# Shaping a minibinder against a Dactylosporangium protein

The site posed a mixed chemical problem: aromatic rings and prolines, mostly on loops, lay among charged side chains and backbone groups able to form hydrogen bonds. A binder had to cover the nonpolar surfaces while satisfying their polar neighbours. The target was a mycothiol-dependent maleylpyruvate isomerase metal-binding domain-containing protein from Dactylosporangium, possibly a single domain of it. All structures and binding outcomes here were computed, not measured.

Target sequence: MTMNGADVLRSVALVRAAFADVPDDGWDRPAGTLSWTCWETMEHTADDLFAYAGQIAAPDSPQDAYLPFAWRPMREGGPSNTVFVEHSGGTLGLLRCLEACGAMLAGVVDAAPASRRGWHPDGTSDPEGFAAMGVVEVLVHAWDVADTVERPWNPPADLVTAVLDRLFVGLPAHEDPWRLLLWATGRAELPGHATRTGWRWDGRPLAER

Starting 72-residue minibinder, the first running best: MKFDRRFKRFLRSLVFHFSRRMGYDPEDFIRMVMDYARENYDGEEIDLEELRELLRKYKDNLEKLVEYVEKH

Here is the predicted structure of the unmutated complex.
Amino acid sequence: MTMNGADVLRSVALVRAAFADVPDDGWDRPAGTLSWTCWETMEHTADDLFAYAGQIAAPDSPQDAYLPFAWRPMREGGPSNTVFVEHSGGTLGLLRCLEACGAMLAGVVDAAPASRRGWHPDGTSDPEGFAAMGVVEVLVHAWDVADTVERPWNPPADLVTAVLDRLFVGLPAHEDPWRLLLWATGRAELPGHATRTGWRWDGRPLAER
Amino acid sequence: MKFDRRFKRFLRSLVFHFSRRMGYDPEDFIRMVMDYARENYDGEEIDLEELRELLRKYKDNLEKLVEYVEKH
């Protein structure tokens, strides 16, 4: 089915509900094997939602580059973002900022005409595609932090299937769409398939591929 | 070799993307830059062999690549 702003809002609401009780200092360890902390990983996710909204917000978006927002790391080795969350805001501040950035993307996606195009390295895309890309970022980065912050994370199969259908083509057959998405984004193995490297999605509208 | 503003913006965007992607593969980055150059420039504007060698030289330090390109 067609993805839209409601799917983006659903994804960030699920993350907020899953992680609402993480202690304020529970985000300070690395996200799995990443060099970024869990805090930084969720900031990066909020920044992705903001940047995606930027790419389709106006009719004259660049078709071969991102908008030139300033990107800076808060620390050496950390993610270069436009969006950062004051650490003193704690878990609630972090999750509110994530939801706010999700709401920005959702609003822009729903307001933009279907003919709108914005650039992404994995394919110049339409509002549906940016909604799907926003959702996949939320879902997989929640996975990246979930074990470290000690919360279960198992997103709804229908939401995961919608992302797979819109962004990925030619995937191996697998009965668990969440395991398949984790494999497709380089995070897990499947039977007969080592963890992917160099993975990409295709953001282009299906008719334009 | 000189780079116009359009190429500089594309390269910065692509470096930004790859510096944040889990499972980054330098060959994918190089291929994407080479594809963009091939589609948008001719040999008098950008020499593709020189570009490929430049990208391979900086494949492990994309920030230095951006610095080099910004200066040229």
């Amino acid at each position: 089915m067609t993805m839209n702003g409601a799917d983006v809002l659903r994804s960030v609401a699920l993350v907020r509900a899953a992680f609402a009780d993480v202690p304020d200092d529970g985000w300070d360890r690395p996200a799995g094997t990443l060099s970024w902390t869990c805090w930084e990983t969720m900031e990066h996710t909020a920044d992705d939602l903001f940047a995606y909204a930027g790419q389709i917000a106006a009719p004259d978006s660049p078709q071969d580059a991102y908008l030139p927002f300033a990107w800076r790391p808060m620390r050496e080795g950390g993610p270069s973002n436009t969006v950062f969350v004051e650490h003193s805001g704690g878990t609630l501040g972090l999750l509110r900022c994530l939801e706010a950035c999700g709401a920005m993307l959702a609003g822009v996606v729903d307001a933009a005409p279907a003919s709108r195009r914005g650039w992404h390295p994995d394919g110049t895309s339409d509002p549906e595609g940016f909604a799907a890309m926003g959702v996949v970022e939320v879902l997989v980065h929640a996975w990246d932090v979930a074990d470290t912050v000690e919360r279960p994370w198992n997103p709804p199969a229908d939401l995961v299937t919608a992302v797979l259908d819109r962004l990925f083509v030619g995937l191996p057959a697998h009965e668990d769409p969440w395991r398949l998405l984790l494999w497709a984004t380089g995070r897990a193995e499947l039977p007969g398939h080592a963890t992917r490297t160099g993975w990409r999605w295709d953001g282009r509208p299906l008719a334009e591929r | 070799m000189k780079f116009d503003r359009r190429f500089k913006r594309f390269l910065r965007s692509l470096v930004f993307h790859f510096s944040r992607r889990m499972g980054y593969d330098p060959e994918d980055f190089i291929r994407m830059v080479m594809d963009y150059a091939r589609e948008n420039y001719d040999g008098e504007e950008i020499d593709l062999e020189e570009l490929r060698e430049l990208l391979r030289k900086y494949k492990d330090n994309l920030e230095k690549l951006v610095e080099y390109v910004e200066k040229h």

## 1. p.Phe10Leu + p.Leu14Lys

The predicted verdict on this pair was greatly reduced binding. In the binder's first helix, Phe10 had rested against target Trp119, and Leu14 against target Pro121. The mutant could not be placed reliably, but shrinking one side chain and charging the other plausibly spoiled a nonpolar patch.

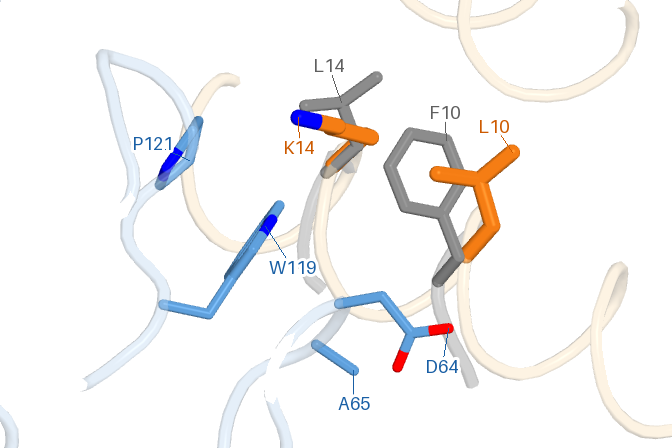
Replacements p.Phe10Leu + p.Leu14Lys overlaid on the earlier pose near target Trp119 and Pro121, with old side chains gray, new ones orange and target residues blue. Dashes in these pictures mark polar contacts in a single prediction; the text goes by what most predictions agree on, which may be fewer bonds.

## 2. p.His17Phe + p.Arg31Glu

Carrying these replacements, the binder was essentially unchanged in predicted binding. Phe17 kept the histidine's contact with target Pro121 and added target His120. In the second helix, Glu31 removed a positive charge near target Arg200 but found no lasting partner. Binder Arg6 lost its salt bridge to target Asp64, perhaps offsetting any benefit.

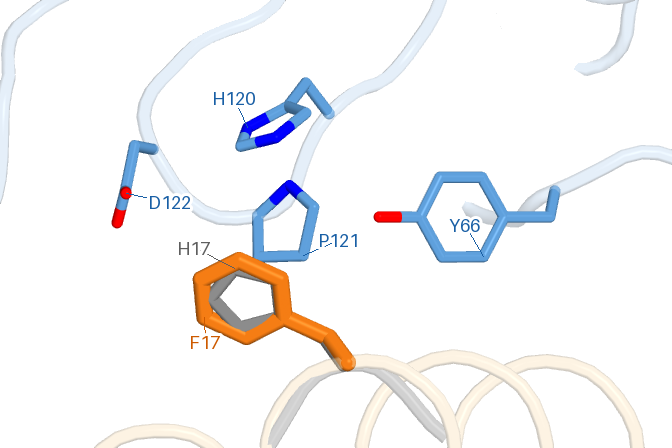
Replacement p.His17Phe near target His120 and Pro121.

## 3. p.Arg21Asn + p.Asp28Gly

Of the running best and this mutant, the better predicted binder was by far the running best. The binder's loop residue Arg21 had paired with target Asp122 and leaned on target Trp199, whereas Asp28 only grazed target Gly198. No dependable pose emerged. Either the lost arginine contacts or a helix loosened by glycine could have been responsible.

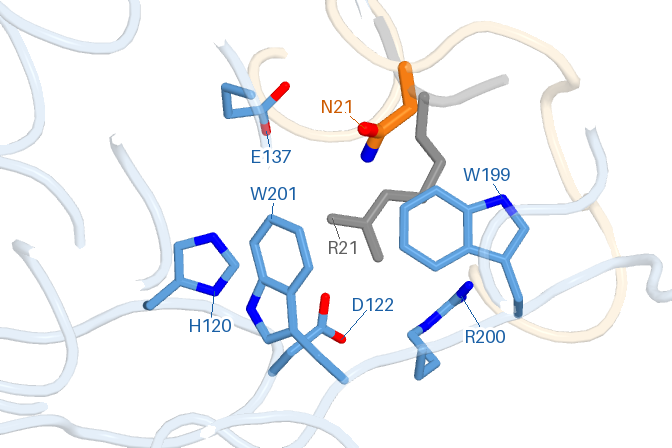
Replacement p.Arg21Asn near target Asp122 and Trp199.

## 4. p.Arg20Asn

This mutant was expected to bind about as tightly as the running best. Arg20 had formed salt bridges with target Asp47 and Asp48 and hydrogen bonds with target His44. Asn20 gave these up, still lay against target Trp36 and His44, and hydrogen-bonded to the backbone of target Ser80. The salt bridges apparently offered little net benefit, perhaps because stripping water from charges is costly.

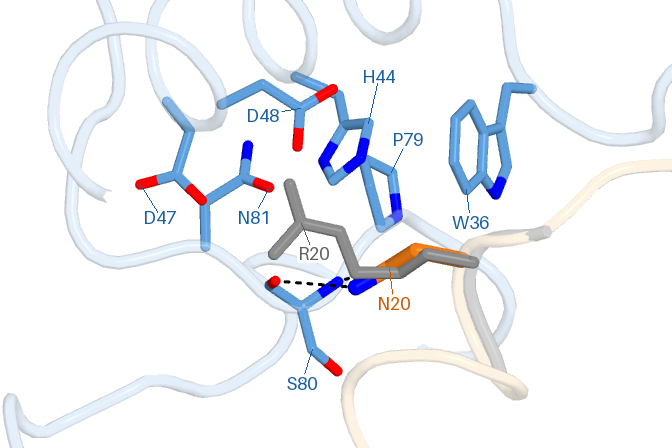
Replacement p.Arg20Asn near target His44, Asp47, Asp48 and Ser80.

## 5. p.Arg12Ile + p.Phe16Arg + p.Arg20Met + p.Arg21Gln

The computed binding call for this set was a loss. Ile12 gave up a hydrogen bond to the backbone of target Phe69, and Met20 retained only packing against target His44. Gln21 bonded to the backbone of target Trp199 but lacked the salt bridge to target Asp122. Arg16 gained polar links to target Asp47 and Thr82, evidently too little compensation. No single replacement could be blamed.

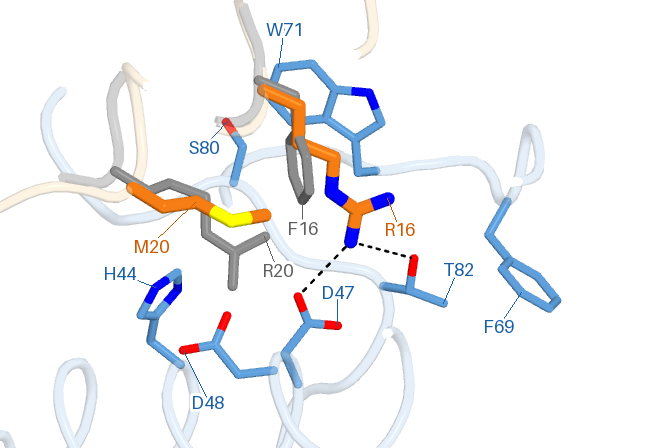
Replacements p.Phe16Arg + p.Arg20Met near target His44, Asp47, Trp71 and Thr82.

## 6. p.Arg9Met + p.His17Arg

The modelled verdict on this pair was reduced binding. Met9 settled against target Ala65 and Pro68, where Arg9 had only brushed the alanine, and Arg17 still met target Pro121. These contacts did not explain the loss, although a long, charged side chain may have suited position 17 poorly.

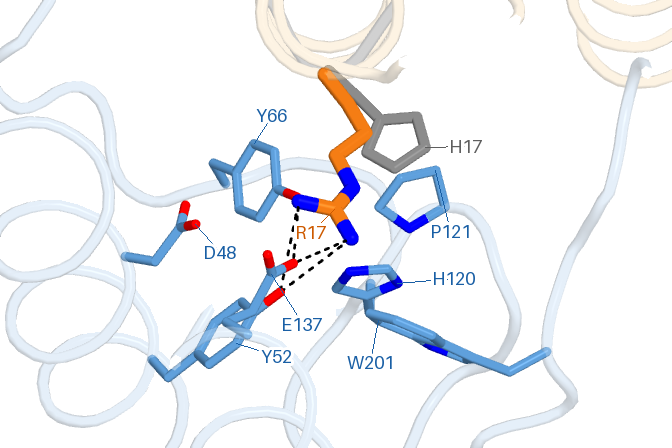
Replacement p.His17Arg near target Tyr66, His120 and Pro121.

## 7. p.Arg6Asn + p.Leu14Trp + p.Phe16Trp + p.Arg21Tyr

With these replacements, the binder was severely impaired in predicted binding. The arginines that had paired with target Asp64 and Asp122 were gone, and tryptophans replaced residues facing target Pro121, Tyr66 and Trp71. The mutant's placement was uncertain, so crowding and lost charge pairing remained only possible causes.

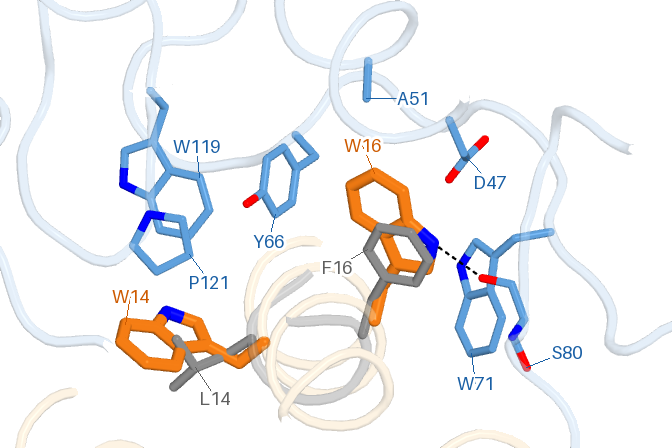
Replacements p.Leu14Trp + p.Phe16Trp near target Tyr66, Trp71 and Pro121.

## 8. p.Arg9Leu + p.Arg20Asn

Between the running best, still the starting design, and this mutant, the better predicted binder was the mutant. Leu9 covered target Ala65 and Pro68, a nonpolar surface that Arg9 had hardly used, while Asn20 stayed against target Trp36 and His44. Since p.Arg20Asn alone had been neutral, leucine probably supplied the gain. Methionine had made the same contacts in mutant 6, where Arg17 may have masked a benefit. Both replacements were carried forward.

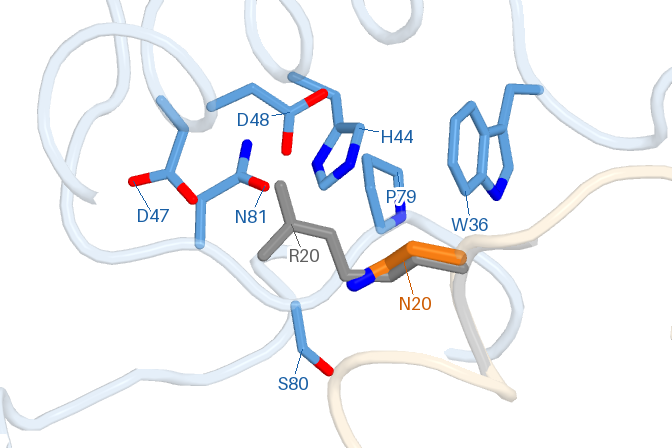
Replacement p.Arg20Asn near target Trp36 and His44.

## 9. p.His17Phe + p.Arg21Gln

One would have expected this mutant to bind about as tightly as the new running best. Phe17 met target Pro121 as histidine had. Gln21 lost the arginine's hold on target Asp122 and Trp199, but a new salt bridge between binder Asp28 and target Arg200 may have compensated. Neither replacement was kept.

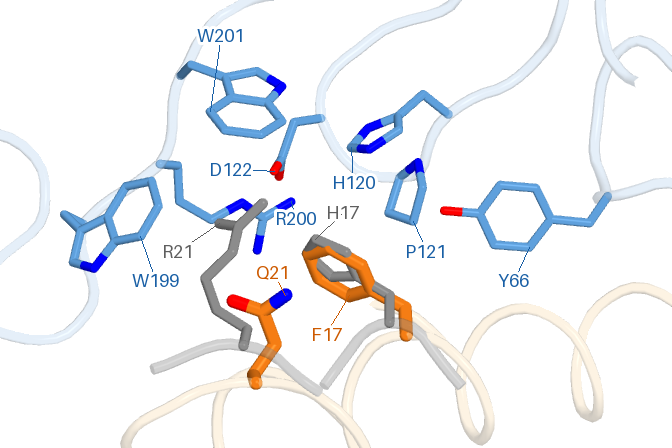
Replacements p.His17Phe + p.Arg21Gln near target Pro121, Asp122 and Trp199.

## 10. p.Leu9Pro + p.Arg12Glu

The predicted binding call for this pair was a large loss. Pro9 surrendered most of the packing against target Ala65 and Pro68. Glu12 lost the bond to target Phe69 and scarcely reached target Trp71. Binder Arg6 parted from target Asp64, while binder Asp60 and Asn61 made new contacts. Proline, which lacks a backbone amide hydrogen, may have distorted the helix and shifted the pose.

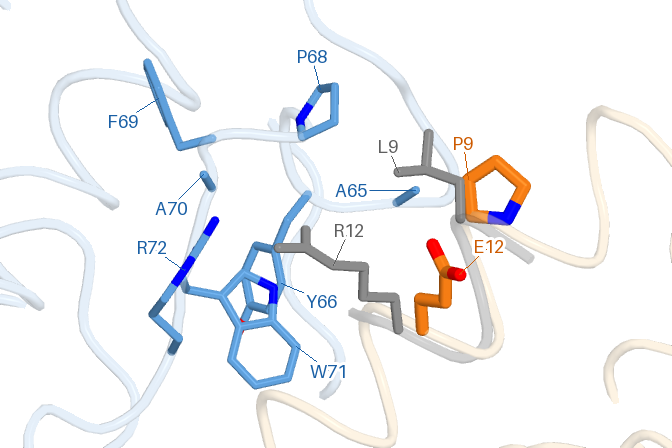
Replacements p.Leu9Pro + p.Arg12Glu near target Ala65, Pro68 and Trp71.

## 11. p.Phe16Ile

The computed verdict on p.Phe16Ile was improved binding, and the mutant became the running best. Phe16 had touched target Tyr66 and Trp71. Ile16 kept only the tryptophan, against which binder Arg12 no longer packed. The contacts alone did not account for the gain; a smaller aliphatic side chain may have fitted more comfortably.

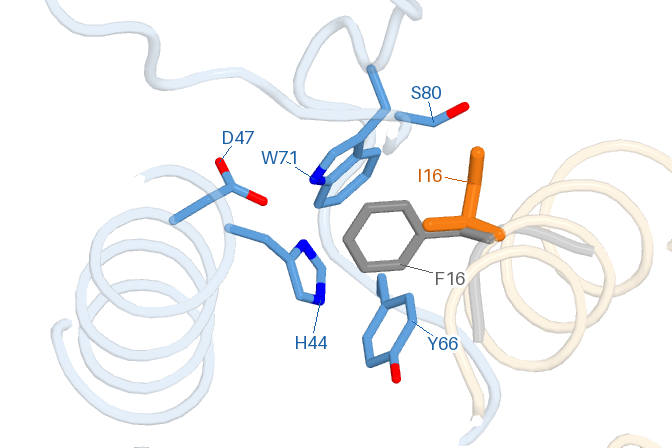
Replacement p.Phe16Ile near target Tyr66 and Trp71.

## 12. p.Ser13Phe

Carrying p.Ser13Phe, the binder was greatly impaired in modelled binding. Ser13 had nestled among target Ala65, Tyr66 and Trp119, hydrogen-bonding to the tyrosine's backbone. Phe13 lacked that bond and lay against target Tyr66, Pro68 and Trp71. Binder Leu9 lost its packing, and binder Met22 its backbone bond to target Trp199, suggesting that the ring pried the interface apart.

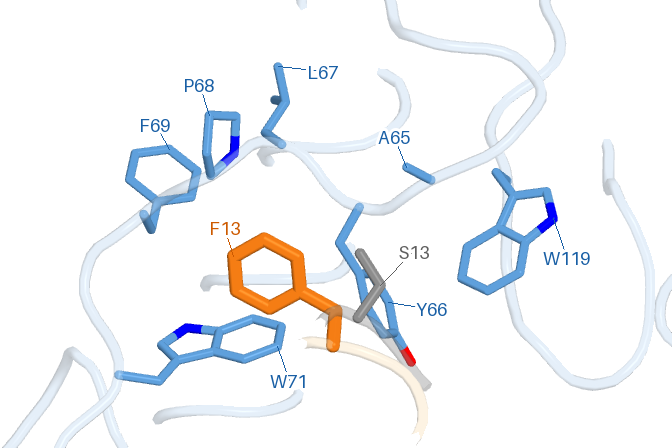
Replacement p.Ser13Phe near target Ala65, Tyr66 and Trp119.

## 13. p.Arg12Gln + p.Ser13Asn + p.Gly23Lys + p.Arg31His

Of this mutant and the running best, the running best was predicted to bind far better. Gln12, Lys23 and His31 had no stable partners, and Asn13 kept only part of the serine's packing. Hydrogen bonds from binder positions 12, 13 and 23 to the target backbone at Trp71, Tyr66 and Gly198, respectively, disappeared. Binder Met22 also let go of target Arg187 and Trp199. Enlarging the small residues at 13 and 23 was a plausible cause, though not isolated.

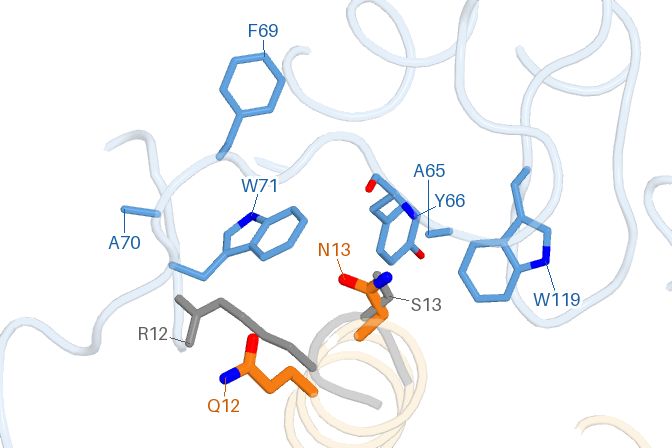
Replacements p.Arg12Gln + p.Ser13Asn near target Tyr66, Trp71 and Trp119.

## 14. p.Met22Arg + p.Met32Gln

This mutant was expected to bind roughly as tightly as the running best. Like methionine, Arg22 lay against target Leu34 and Arg187. It gained a salt bridge to target Asp144, but brought its charge near target Arg187 and lost the bond to target Trp199. Gln32 only skimmed target Pro121, where Met32 had packed. The effects may have cancelled, and neither replacement was kept.

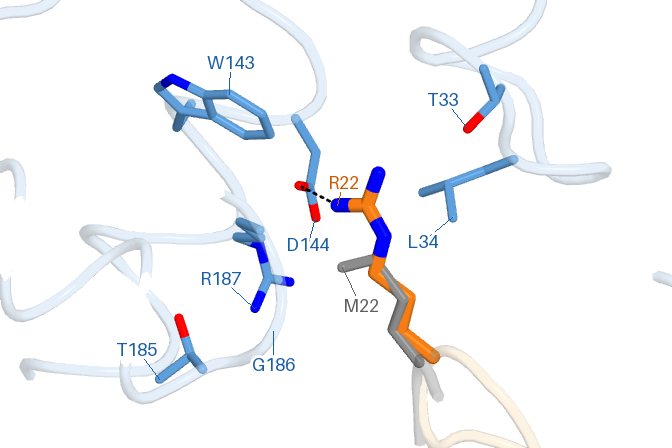
Replacement p.Met22Arg near target Leu34, Asp144 and Arg187.

## 15. p.Phe10His + p.Leu14Met + p.Asn20Ser + p.Met32Arg

The predicted binding call for this set was a gain, and the whole set was kept. His10 preserved ring contact with target Trp119 and added a hydrogen bond to the backbone of target Asp64. Flexible Met14 reached target Trp119 as well as Pro121. Ser20 released target Trp36 and Ser80, retaining His44. Arg32 bonded to the backbone of target Pro121 and paired with target Asp122, despite lying against the like-charged target Arg200. The added polar bonds plausibly helped, but credit could not be divided.

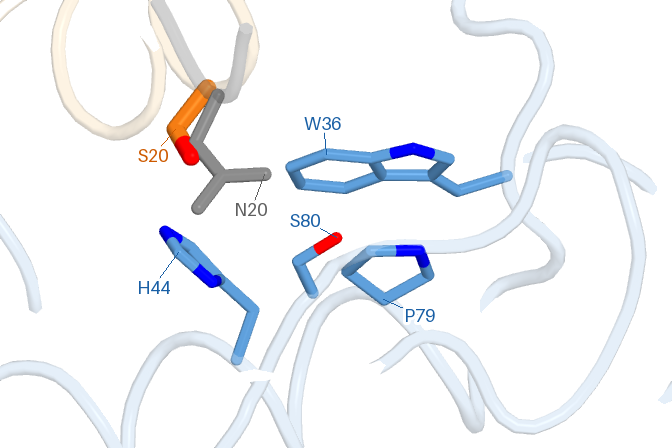
Replacement p.Asn20Ser near target Trp36, His44 and Ser80.

## The resulting design

Mutant 15 was the overall best, with a confidently modelled interface and far better predicted binding than the start. It carried p.Arg9Leu + p.Phe10His + p.Leu14Met + p.Phe16Ile + p.Arg20Ser + p.Met32Arg.

Final sequence: MKFDRRFKLHLRSMVIHFSSRMGYDPEDFIRRVMDYARENYDGEEIDLEELRELLRKYKDNLEKLVEYVEKH

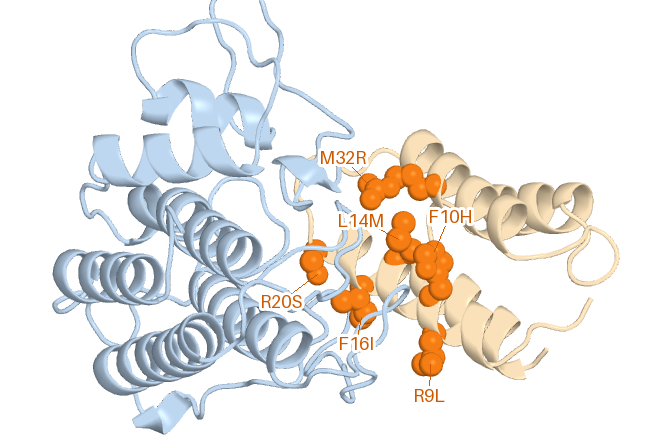
The final complex, with the target pale blue, the binder pale orange and side chains differing from the start as orange spheres.

## What this target wanted from a binder

The predictions favored a first helix with aliphatic side chains at 9, 14 and 16, facing the target's Ala65 and Pro68, Trp119 and Pro121, and Trp71, respectively. Rings suited binder positions 10 and 17, while small Ser13 bonded to the target backbone. Position 20 needed no charge.

Around this core, the favored design paired Arg6 with target Asp64, and Arg21 and Arg32 with target Asp122. Binder Arg12 bonded to the backbone of target Trp71, and the loop backbone at Met22 and Gly23 held target Trp199 and Gly198.

The clearest thing to avoid was bulk at binder position 13. Proline at 9, lysine or tryptophan at 14, arginine at 17, and losing Arg12 or Gly23 also accompanied predicted losses, though only alongside other replacements.